Successive changes to an antibody Fv against a bacterial nucleotidyltransferase domain protein

The target was a polymerase beta nucleotidyltransferase domain-containing protein from a Latescibacteria bacterium, and the sequence used may be one domain of it. The binder was an antibody Fv, made of one heavy and one light variable domain. Residues are numbered sequentially along each chain shown, not by an antibody numbering scheme.

Target sequence: MFETDVLDRALKARRGQRNRERVALIDHVASALRVCREKYGVREAFIVGSLIFPHRWDHKSDVDVAIGGASNHILDVMKVVEDVVERDVDVIDLDLHMSADRFRKKGMKIYG

Starting binder, heavy and light chains: VH: QVQLQQSGPELVKPGASVKISCKASGYTSDDGYSSWVKQRPGEGPEWIGRIDPDNGKISSTGKFKDKATLTADKSSNTAYIHLSSLTSEDSAVYFCARELGPFTMAYWGQGTTLTVSS VL: DIQMTQSPASLSASVGEAVTITCRLSENVYVRVAWYQQKQGKSPQLLVYRASTLFEGVPSRFSGSGSGTQFSLKINSLQPEDFGTYYCQHIRNRLYTFGGGTKLEIK

Predicted starting complex, target first:
């Protein structure tokens, strides 16, 4: 096996592992956001930021979510999602954000 | 209104253990995290860790993992910190705080002075 | 590992003046910064969270700003009760770190 072939396989395996971790994390975040719907009445929820872009995400990336209909529960939602994913979480309030429509258009919709 | 009342000051000998309590009123124990902060004289605050009273889950710095044990009693709205193998470096004021969410230590106890003296 | 610099370490000002305290981080934390006031012999008190959200009951002369790596706390028209020590705090990897503090004294 040529040295170049070994490197190519190692890089492909690394990308595959990263993508499996990213997809699993998306599933965990989506589940946490559904808990927030039930517990706090969140009307709409999106995953945004690097998590929804394979080429931008790595294992050190934060989790970003955008929610609507729950301005009084931003910190509650942050706690629920952080407890599930065990990493830093940022929550964008779609009801107050100047660019809310941009997040709705570009984000991965979970519900709403 | 959340109000936090800590147990009184402690004077103990090196090698002893102490348990400090923090009782919340006006909220149930599932209203967020309970955090603990150490502050030595003339120094800034130092975060020890937090506990979720609802499920007992703990996050803490590695510095305190073998020194401090956090517990909570949801039925009495009381959080506890147990400090073991005490030395003079543990002499400090210990504060409890209740978070509204991550990094939002909104409500603070009055502090408990621990003096470790021969 | 995140380096955090709070400046200035101390500051003298007169009642009625405006002051600004800064907190600089070596990594982007978006808005995961809070500010606390601590008076001598008392517990810290939350002023600002999420970089710019004023905690309930905090006077409007306090304001926070910043995103990413640089954050500021501004106090407009200082009052006698505003003297004390101010701390920024960030969270990264679910661990909380307080800044070195800024001691605000009356001139």
């Amino acid at each position: 096996m040529f040295e170049t072939d070994v490197l190519d396989r190692a890089l492909k395996a690394r990308r595959g592992q990263r993508n499996r971790e990213r997809v699993a994390l998306i599933d965990h975040v989506a589940s946490a956001l559904r808990v927030c719907r039930e517990k706090y009445g969140v009307r709409e929820a999106f995953i945004v930021g690097s998590l929804i872009f394979p080429h931008r995400w790595d294992h050190k990336s934060d989790v970003d979510v955008a929610i609507g209909g729950a301005s009084n529960h931003i910190l509650d939602v942050m706690k629920v999602v952080e407890d599930v994913v065990e990493r830093d979480v940022d929550v964008i309030d779609l009801d107050l954000h100047m660019s809310a429509d941009r997040f709705r258009k570009k984000g991965m919709k979970i519900y709403g | 209104q959340v109000q936090l009342q800590q147990s009184g000051p402690e004077l103990v000998k090196p090698g002893a253990s102490v348990k400090i309590s923090c009782k919340a009123s006006g909220y149930t124990s599932d209203d967020g995290y309970s955090s603990w902060v150490k502050q030595r004289p003339g120094e800034g605050p130092e975060w020890i860790g937090r506990i979720d009273p609802d499920n007992g889950k703990i996050s803490s710095t590695g510095k305190f993992k073998d020194k401090a044990t956090l517990t909570a009693d949801k039925s009495s709205n009381t959080a506890y910190i147990h400090l073991s193998s005490l030395t003079s470096e543990d002499s400090a004021v210990y504060f409890c705080a209740r978070e509204l969410g991550p990094f939002t230590m909104a409500y603070w106890g009055q502090g408990t002075t621990l003096t470790v003296s021969s | 590992d995140i380096q955090m610099t709070q400046s200035p370490a101390s500051l003298s000002a007169s009642v009625g003046e405006a002051v600004t305290i800064t907190c600089r981080l070596s990594e982007n934390v978006y808005v995961r910064v809070a500010w606390y006031q601590q008076k001598q012999g008392k517990s810290p008190q939350l002023l600002v969270y999420r970089a710019s959200t004023l905690f309930e009951g905090v006077p409007s002369r306090f304001s926070g700003s910043g995103s990413g790596t640089q954050f500021s706390l501004k106090i407009n028209s200082l009052q006698p009760e505003d003297f004390g020590t101010y701390y920024c705090q960030h969270i990264r990897n679910r661990l909380y770190t307080f800044g070195g503090g800024t001691k605000l004294e009356i001139k």

Structures and outcomes alike were computed with a prediction model, not measured, and real binding may differ.

The site on the target centred on a helical stretch running from Ile74 to Asp83, joined by the strand residues Val89 to Ile92 and by loop residues including Asp62, Glu86, Arg87 and Asp88. It was strongly acidic, but Leu75 and Met78 offered greasy patches, and Lys79 was a lone positive charge on the helix.

In the starting model, the heavy chain met the helix. Heavy Tyr33 lay against target Lys79 and hydrogen-bonded to Asp83, heavy Asp52 paired with Lys79, and heavy Lys57 paired with Glu86. In CDR-H3, heavy Pro102, Phe103 and Thr104 covered Met78 and Leu75. The light chain brought several arginines to the acidic loops and strand, at positions 32, 50, 92 and 94. Each round below altered the parent sequence, meaning the best design up to that point.

1. Round 1 put tyrosine in place of heavy Leu100, in CDR-H3. The variant was a far poorer predicted binder, and the parent sequence was kept. Leu100 had only grazed target Leu75 and Asp76, and the model found no settled position for the tyrosine. So slight a contact does not explain so large a loss.

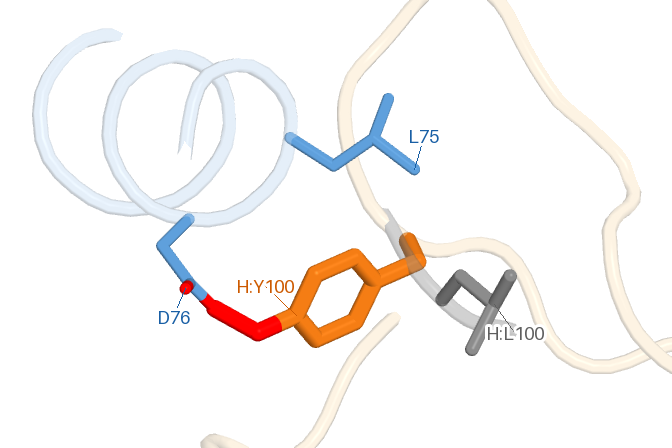
Heavy Leu100 (gray) and the tyrosine that replaced it (orange), with target Leu75 and Asp76 in blue. Only one of the repeated predictions is pictured each time, with dashes for its possible hydrogen bonds; the discussion ignores those that don't recur across predictions.

2. Round 2 put tyrosine in place of light Arg32, in CDR-L1. This change was predicted to be severely harmful, so the parent sequence was unchanged. The arginine had formed salt bridges with target Glu82, Asp88 and Asp90, and its side chain had hydrogen-bonded to the backbone of Val89. Tyrosine was not placed reliably. A likely reason is that it carries no positive charge to answer those acids.

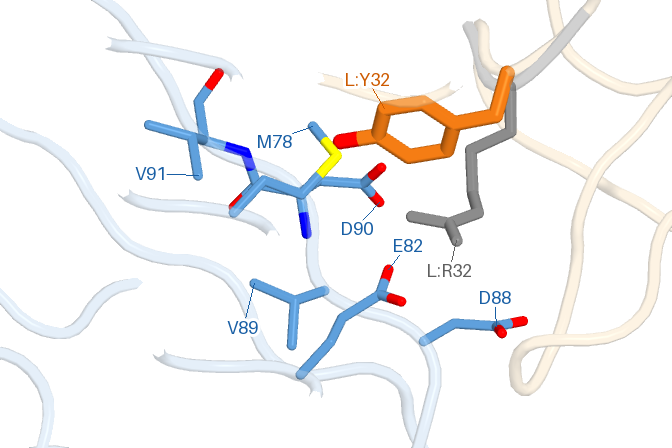
Tyrosine in place of light Arg32, laid onto the earlier design's pose, near target Met78, Glu82, Asp88, Val89, Asp90 and Val91.

3. Round 3 put histidine in place of light Arg92, in CDR-L3. The result was a better predicted binder, and it became the parent sequence. Arg92 had made salt bridges with target Asp62 and Asp88, whereas His92 only brushed Asp88. Elsewhere, heavy Arg50 gained a salt bridge with Glu82, and light Arg94 came to rest against the same residue. These gains may have outweighed the lost charge pairs, though the contacts alone do not prove it.

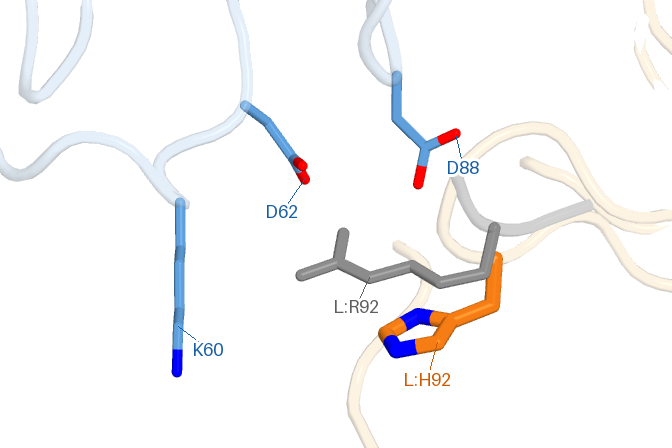
Histidine in place of light Arg92, shown with target Lys60, Asp62 and Asp88.

4. Round 4 made two changes in the light chain: lysine in place of Arg32 and serine in place of Arg94. Together they were predicted to be severely harmful, and the parent sequence stood. Arg32 now paired with target Asp62, Asp88 and Asp90, while Arg94 lay against Glu82, Glu86 and Arg87 and its side chain hydrogen-bonded to the backbone of Glu86. Neither replacement settled confidently. Lysine keeps the positive charge and serine does not, so the loss at position 94 may have contributed, but this round could not separate the two.

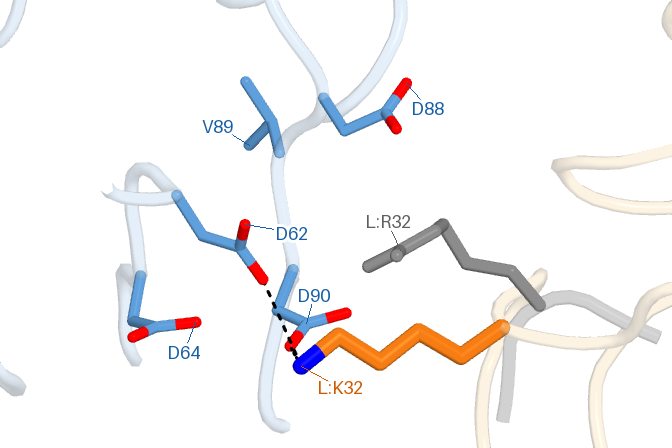
Lysine in place of light Arg32, with target Asp62, Asp64, Asp88, Val89 and Asp90.

5. Round 5 put valine in place of heavy Lys57, in CDR-H2. It was a far poorer predicted binder, and the parent sequence was retained. Lys57 had made a salt bridge with target Glu86. Valine, uncharged and greasy, could not replace that pairing, which probably accounts for at least part of the drop; its own position was uncertain in the model.

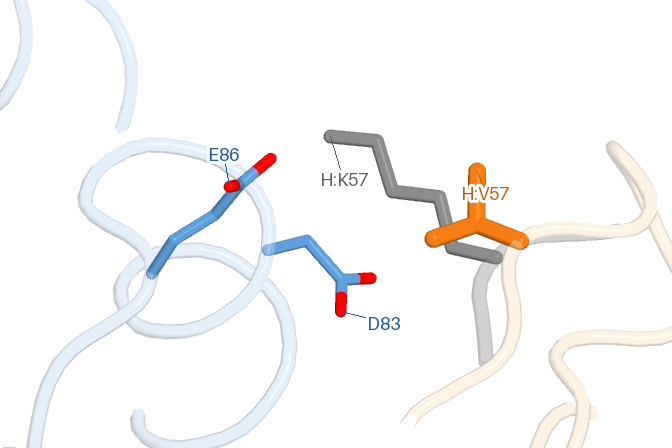
Valine in place of heavy Lys57, laid onto the earlier design's pose, near target Asp83 and Glu86.

6. Round 6 returned to the same position, with glycine in place of heavy Lys57. This too was predicted to be severely harmful, and the parent sequence did not change. Glycine has no side chain with which to reach target Glu86, and the model placed it without confidence. Since valine and glycine differ in size but both lack charge, the lost salt bridge is the simplest shared explanation.

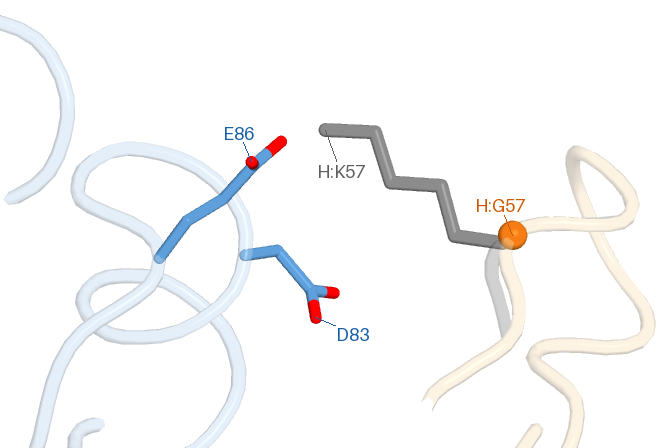
Glycine in place of heavy Lys57, laid onto the earlier design's pose, with target Asp83 and Glu86.

7. Round 7 put proline in place of heavy Tyr33, in CDR-H1. The predicted binding fell sharply, and the parent sequence was kept. Proline still lay against target Lys79, but the hydrogen bond from Tyr33 to Asp83 was gone. Also lost were a hydrogen bond from the backbone of heavy Asp31 to Lys79 and the contact of light Arg94 with Glu82. Proline has no polar side-chain group, which probably explains the missing bond to Asp83.

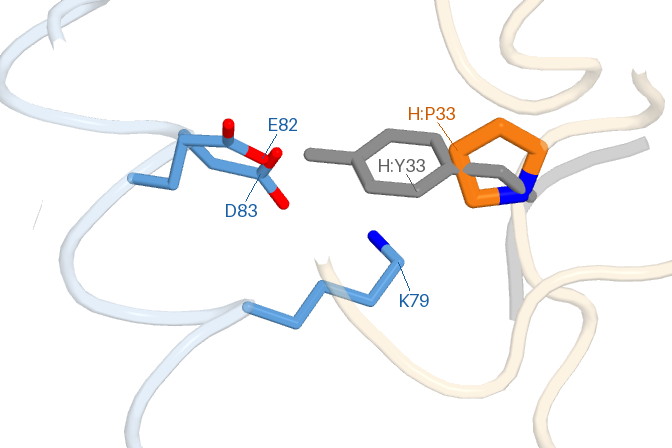
Proline in place of heavy Tyr33, beside target Lys79, Glu82 and Asp83.

8. Round 8 combined phenylalanine in place of heavy Gly101, in CDR-H3, with tyrosine in place of light Arg32. The pair made a far poorer predicted binder, leaving the parent sequence as it was. Gly101 had barely met target Leu75, whereas Arg32 held salt bridges with Asp62, Asp88 and Asp90. Neither new side chain was placed confidently. The tyrosine had already been harmful by itself in round 2, again consistent with a need for positive charge, so the effect of Phe101 remained unknown.

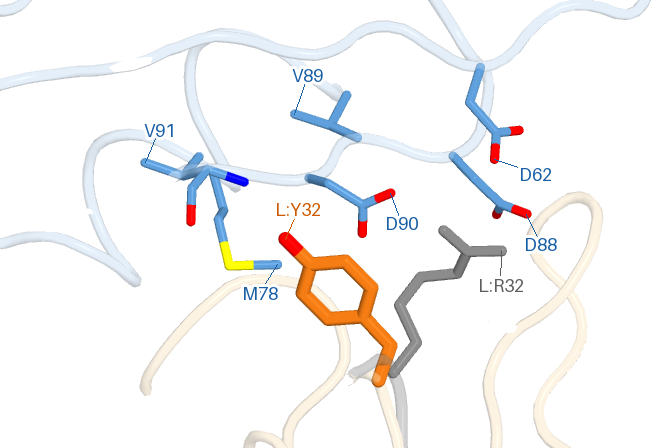
Tyrosine in place of light Arg32, laid onto the earlier design's pose, near target Asp62, Met78, Asp88, Val89, Asp90 and Val91.

9. Round 9 put arginine in place of heavy Leu100. The change was predicted to be harmless, with binding about the same, and the parent sequence was not replaced. Arginine touched target Leu75 and Asp76 as lightly as leucine had. The similar contacts fit the neutral result, but they do not explain why tyrosine fared so badly here in round 1.

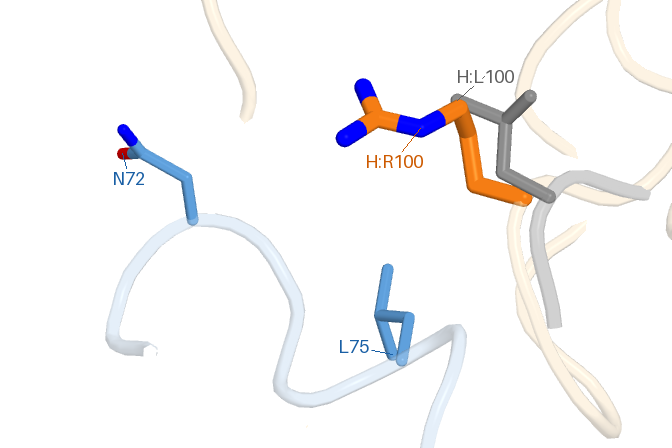
Arginine in place of heavy Leu100, with target Asn72 and Leu75.

10. Round 10 put valine in place of light Arg32. It was predicted to be severely harmful, and the parent sequence was carried on. The arginine's salt bridges with target Asp62, Asp88 and Asp90 had no counterpart, and valine found no dependable position. Like the tyrosine tried earlier, valine is uncharged, which supports the inference that this acidic pocket needs a positive side chain.

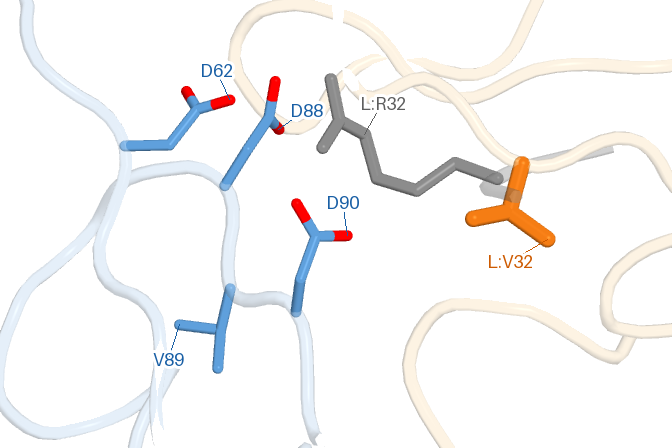
Valine in place of light Arg32, laid onto the earlier design's pose, with target Asp62, Asp88, Val89 and Asp90.

11. Round 11 combined serine in place of heavy Tyr33 with threonine in place of light His92. The double variant was a far poorer predicted binder, and the parent sequence remained. Tyr33 had covered target Lys79 and hydrogen-bonded to Asp83; His92 had made only a glancing contact with Asp88. Neither replacement was positioned with confidence. Serine is polar but much smaller than tyrosine, so lost contact area is a plausible cause, though threonine's share cannot be separated.

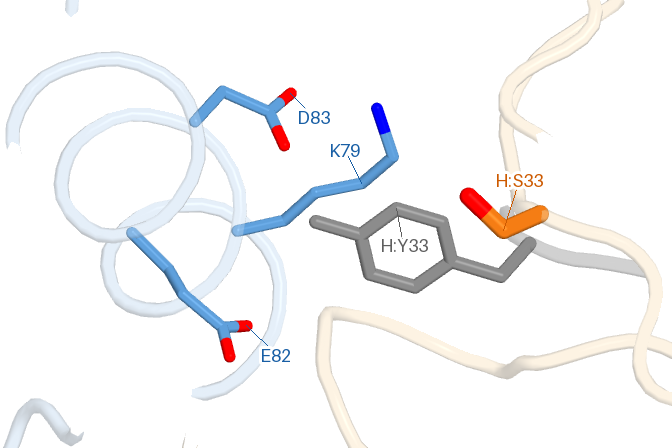
Serine in place of heavy Tyr33, laid onto the earlier design's pose, near target Lys79, Glu82 and Asp83.

12. Round 12 combined glutamate in place of heavy Gly101 with leucine in place of light Ile91, in CDR-L3. Together these were predicted to be severely harmful, and the parent sequence was left alone. Both original residues had touched the target only lightly, Gly101 at Leu75 and Ile91 at Asp88, and neither new one took up a clear position. A negative charge brought to an acidic surface may have been unfavourable, but the round does not show which change did the damage.

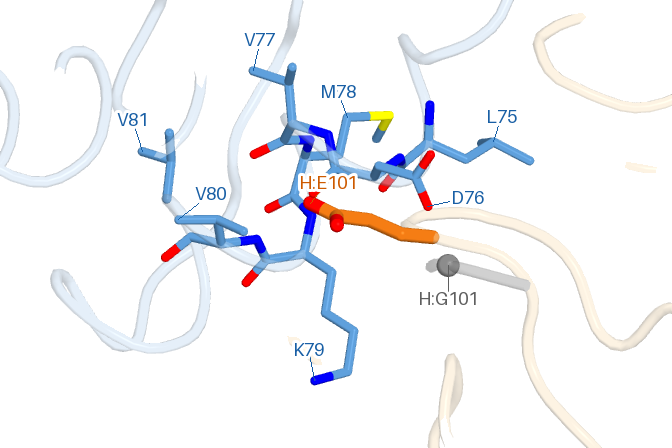
Glutamate in place of heavy Gly101, laid onto the earlier design's pose, near target residues Leu75 to Val81.

13. Round 13 put leucine in place of light Arg94. This single change made a far poorer predicted binder, so the parent sequence was kept. Arg94 had lain along target Glu82, Glu86 and Arg87, its side chain hydrogen-bonding to the backbone of Glu86 and its own backbone to Asp88. Leucine's position was unreliable. Its side chain has neither charge nor hydrogen-bonding groups, a probable reason for the loss.

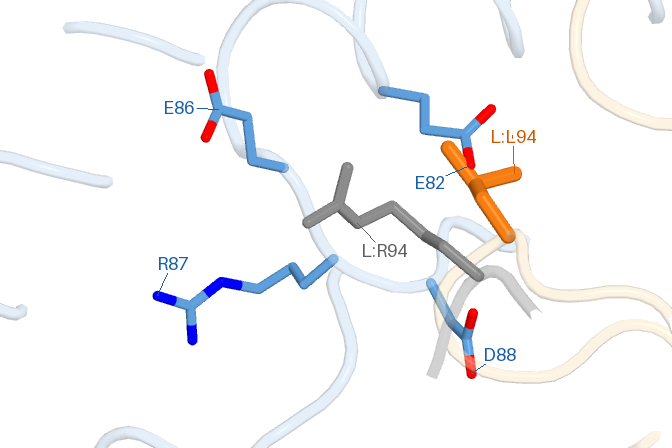
Leucine in place of light Arg94, laid onto the earlier design's pose, with target Glu82, Glu86, Arg87 and Asp88.

14. Round 14 put tyrosine in place of light Ile91. It was a better predicted binder and became the parent sequence. Where Ile91 had only skimmed target Asp88, Tyr91 lay against Met78 and Glu82 and hydrogen-bonded to Glu82. Light Arg32 also gained contact with Met78, and light Arg50 with Leu75. Tyrosine probably suited the spot because it offers both an aromatic ring and a polar hydroxyl.

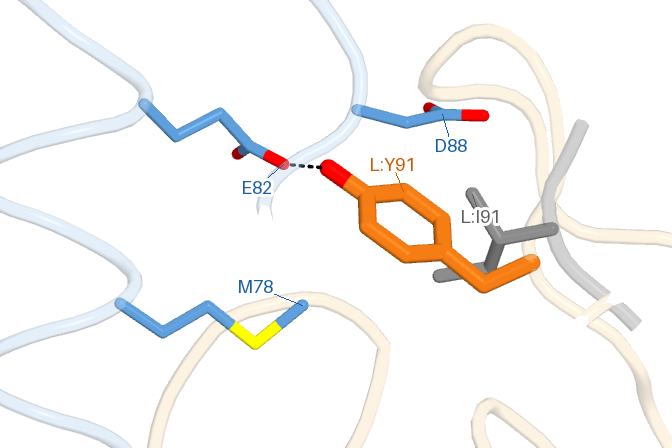
Tyrosine in place of light Ile91, with target Met78, Glu82 and Asp88.

15. Round 15 put glutamate in place of light Phe55, in CDR-L2. The change was predicted to be severely harmful, and the parent sequence was unaltered. Phe55 had no steady contact with the target, and glutamate did not gain a confident one. The contacts therefore leave the result unexplained.

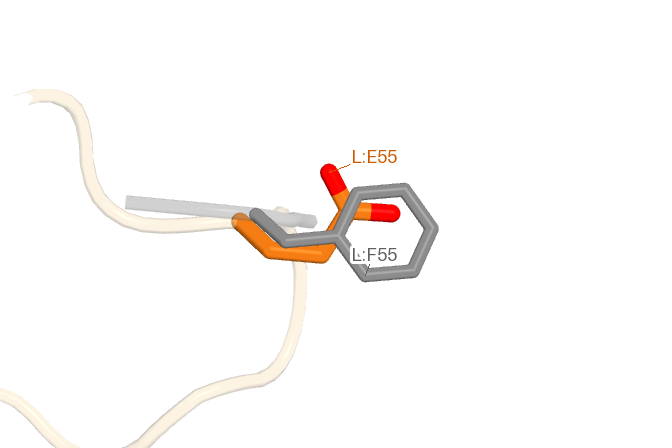
Glutamate in place of light Phe55, laid onto the earlier design's pose, with no target residue close enough to be drawn.

16. Round 16 combined valine in place of heavy Thr104, in CDR-H3, with lysine in place of light His92. The pair gave a better predicted binder, which became the parent sequence. Val104 kept the threonine's contact with target Leu75, and Lys92 lightly touched Asp62 as well as Asp88. Valine's greasier side chain may suit Leu75, and lysine's charge may suit the two acids, but the gain cannot be assigned to either change.

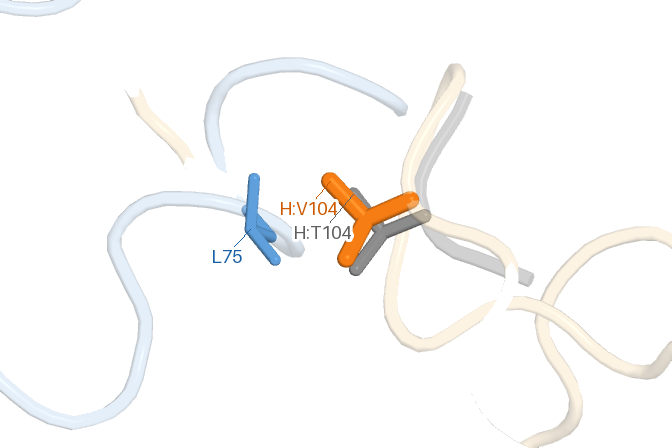
Valine in place of heavy Thr104, beside target Leu75.

17. Round 17 put lysine in place of heavy Phe103, in CDR-H3. The result was a far poorer predicted binder, and the parent sequence was retained. Lysine gained a salt bridge with target Glu82 but gave up the contact with Met78. In the light chain, Tyr30 lost contact with Ile92, Arg32 with Met78, and Arg50 with Ile74. The new charge pair evidently did not compensate in the model, probably because Met78 favours a greasy partner.

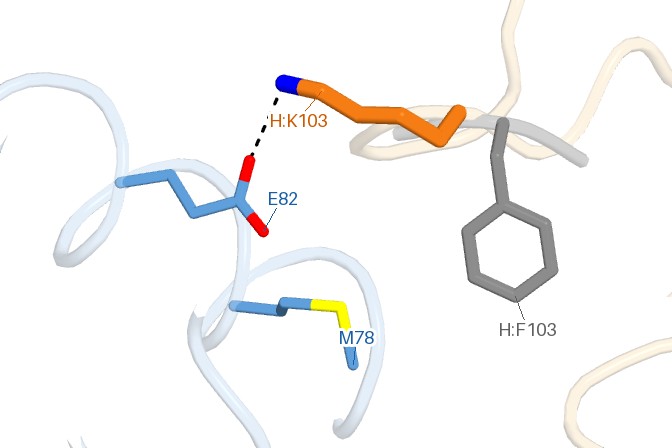
Lysine in place of heavy Phe103, with target Met78 and Glu82.

18. Round 18 put phenylalanine in place of light Tyr91. It was a poorer predicted binder, though the drop was less severe than in many other rounds, and the parent sequence was kept. Phenylalanine still lay against target Met78 and Glu82, but the hydrogen bond to Glu82 disappeared, and light Arg94 lost its contact with that residue. Because the two side chains differ only by a hydroxyl, that group probably accounts for part of tyrosine's advantage.

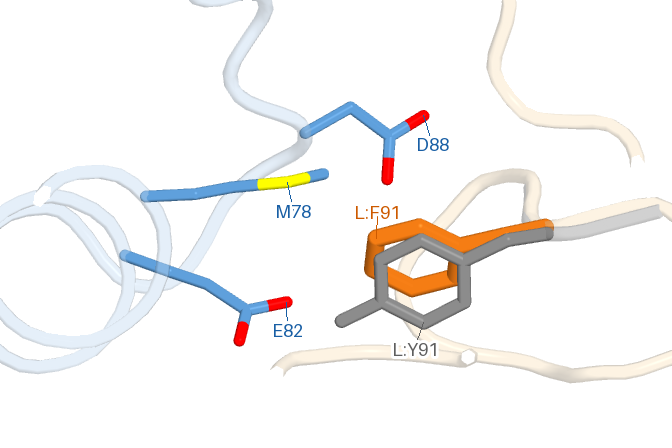
Phenylalanine in place of light Tyr91, near target Met78, Glu82 and Asp88.

The best design overall was therefore the parent sequence set in round 16. It carried Val104 in the heavy chain and Tyr91 and Lys92 in the light chain, and was a far better predicted binder than the starting design.

Final binder, heavy and light chains: VH: QVQLQQSGPELVKPGASVKISCKASGYTSDDGYSSWVKQRPGEGPEWIGRIDPDNGKISSTGKFKDKATLTADKSSNTAYIHLSSLTSEDSAVYFCARELGPFVMAYWGQGTTLTVSS VL: DIQMTQSPASLSASVGEAVTITCRLSENVYVRVAWYQQKQGKSPQLLVYRASTLFEGVPSRFSGSGSGTQFSLKINSLQPEDFGTYYCQHYKNRLYTFGGGTKLEIK

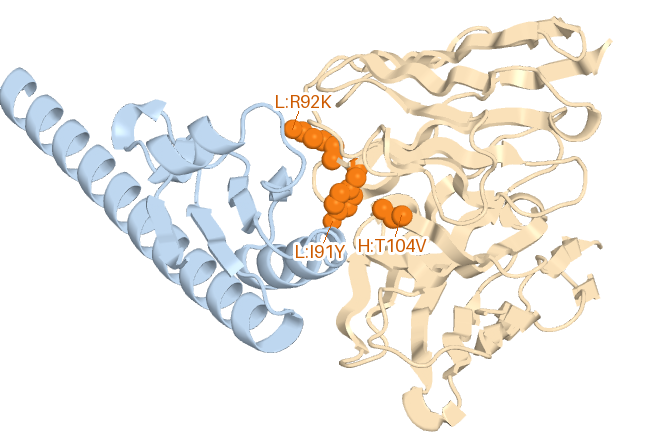
The whole final complex, with the target in pale blue, the binder in pale orange, and the side chains that differ from the start as orange spheres.

What the predictions favoured was a binder that answers this target's acids with well-placed positive charge and covers its few greasy residues. Light Arg32 faced Asp62, Asp88 and Asp90, and uncharged tyrosine or valine there was severely harmful; lysine was tried only alongside a second change, so it remains unresolved. Light Arg94 and heavy Lys57, both near Glu86, likewise tolerated no uncharged replacement that was tried.

On the helix, the predictions favoured tyrosine at heavy 33, against Lys79 and Asp83, and at light 91, against Met78 and Glu82. Both spots appeared to reward a ring with a hydroxyl, most clearly at light 91, where phenylalanine was worse. Heavy Phe103 was best left greasy over Met78, and a greasy residue at heavy 104 may help against Leu75.

Charge was not worth adding everywhere. At light 92, histidine did better than arginine, and lysine later succeeded only in company with Val104, so the best residue there is uncertain. Heavy 100 accepted leucine or arginine but not tyrosine. The predictions also advise against glutamate at light 55, despite the lack of target contact, and suggest caution with it at heavy 101, where it was tested only in a pair. The other contacts, such as heavy Asp52 with Lys79, were never varied, so their importance is untested.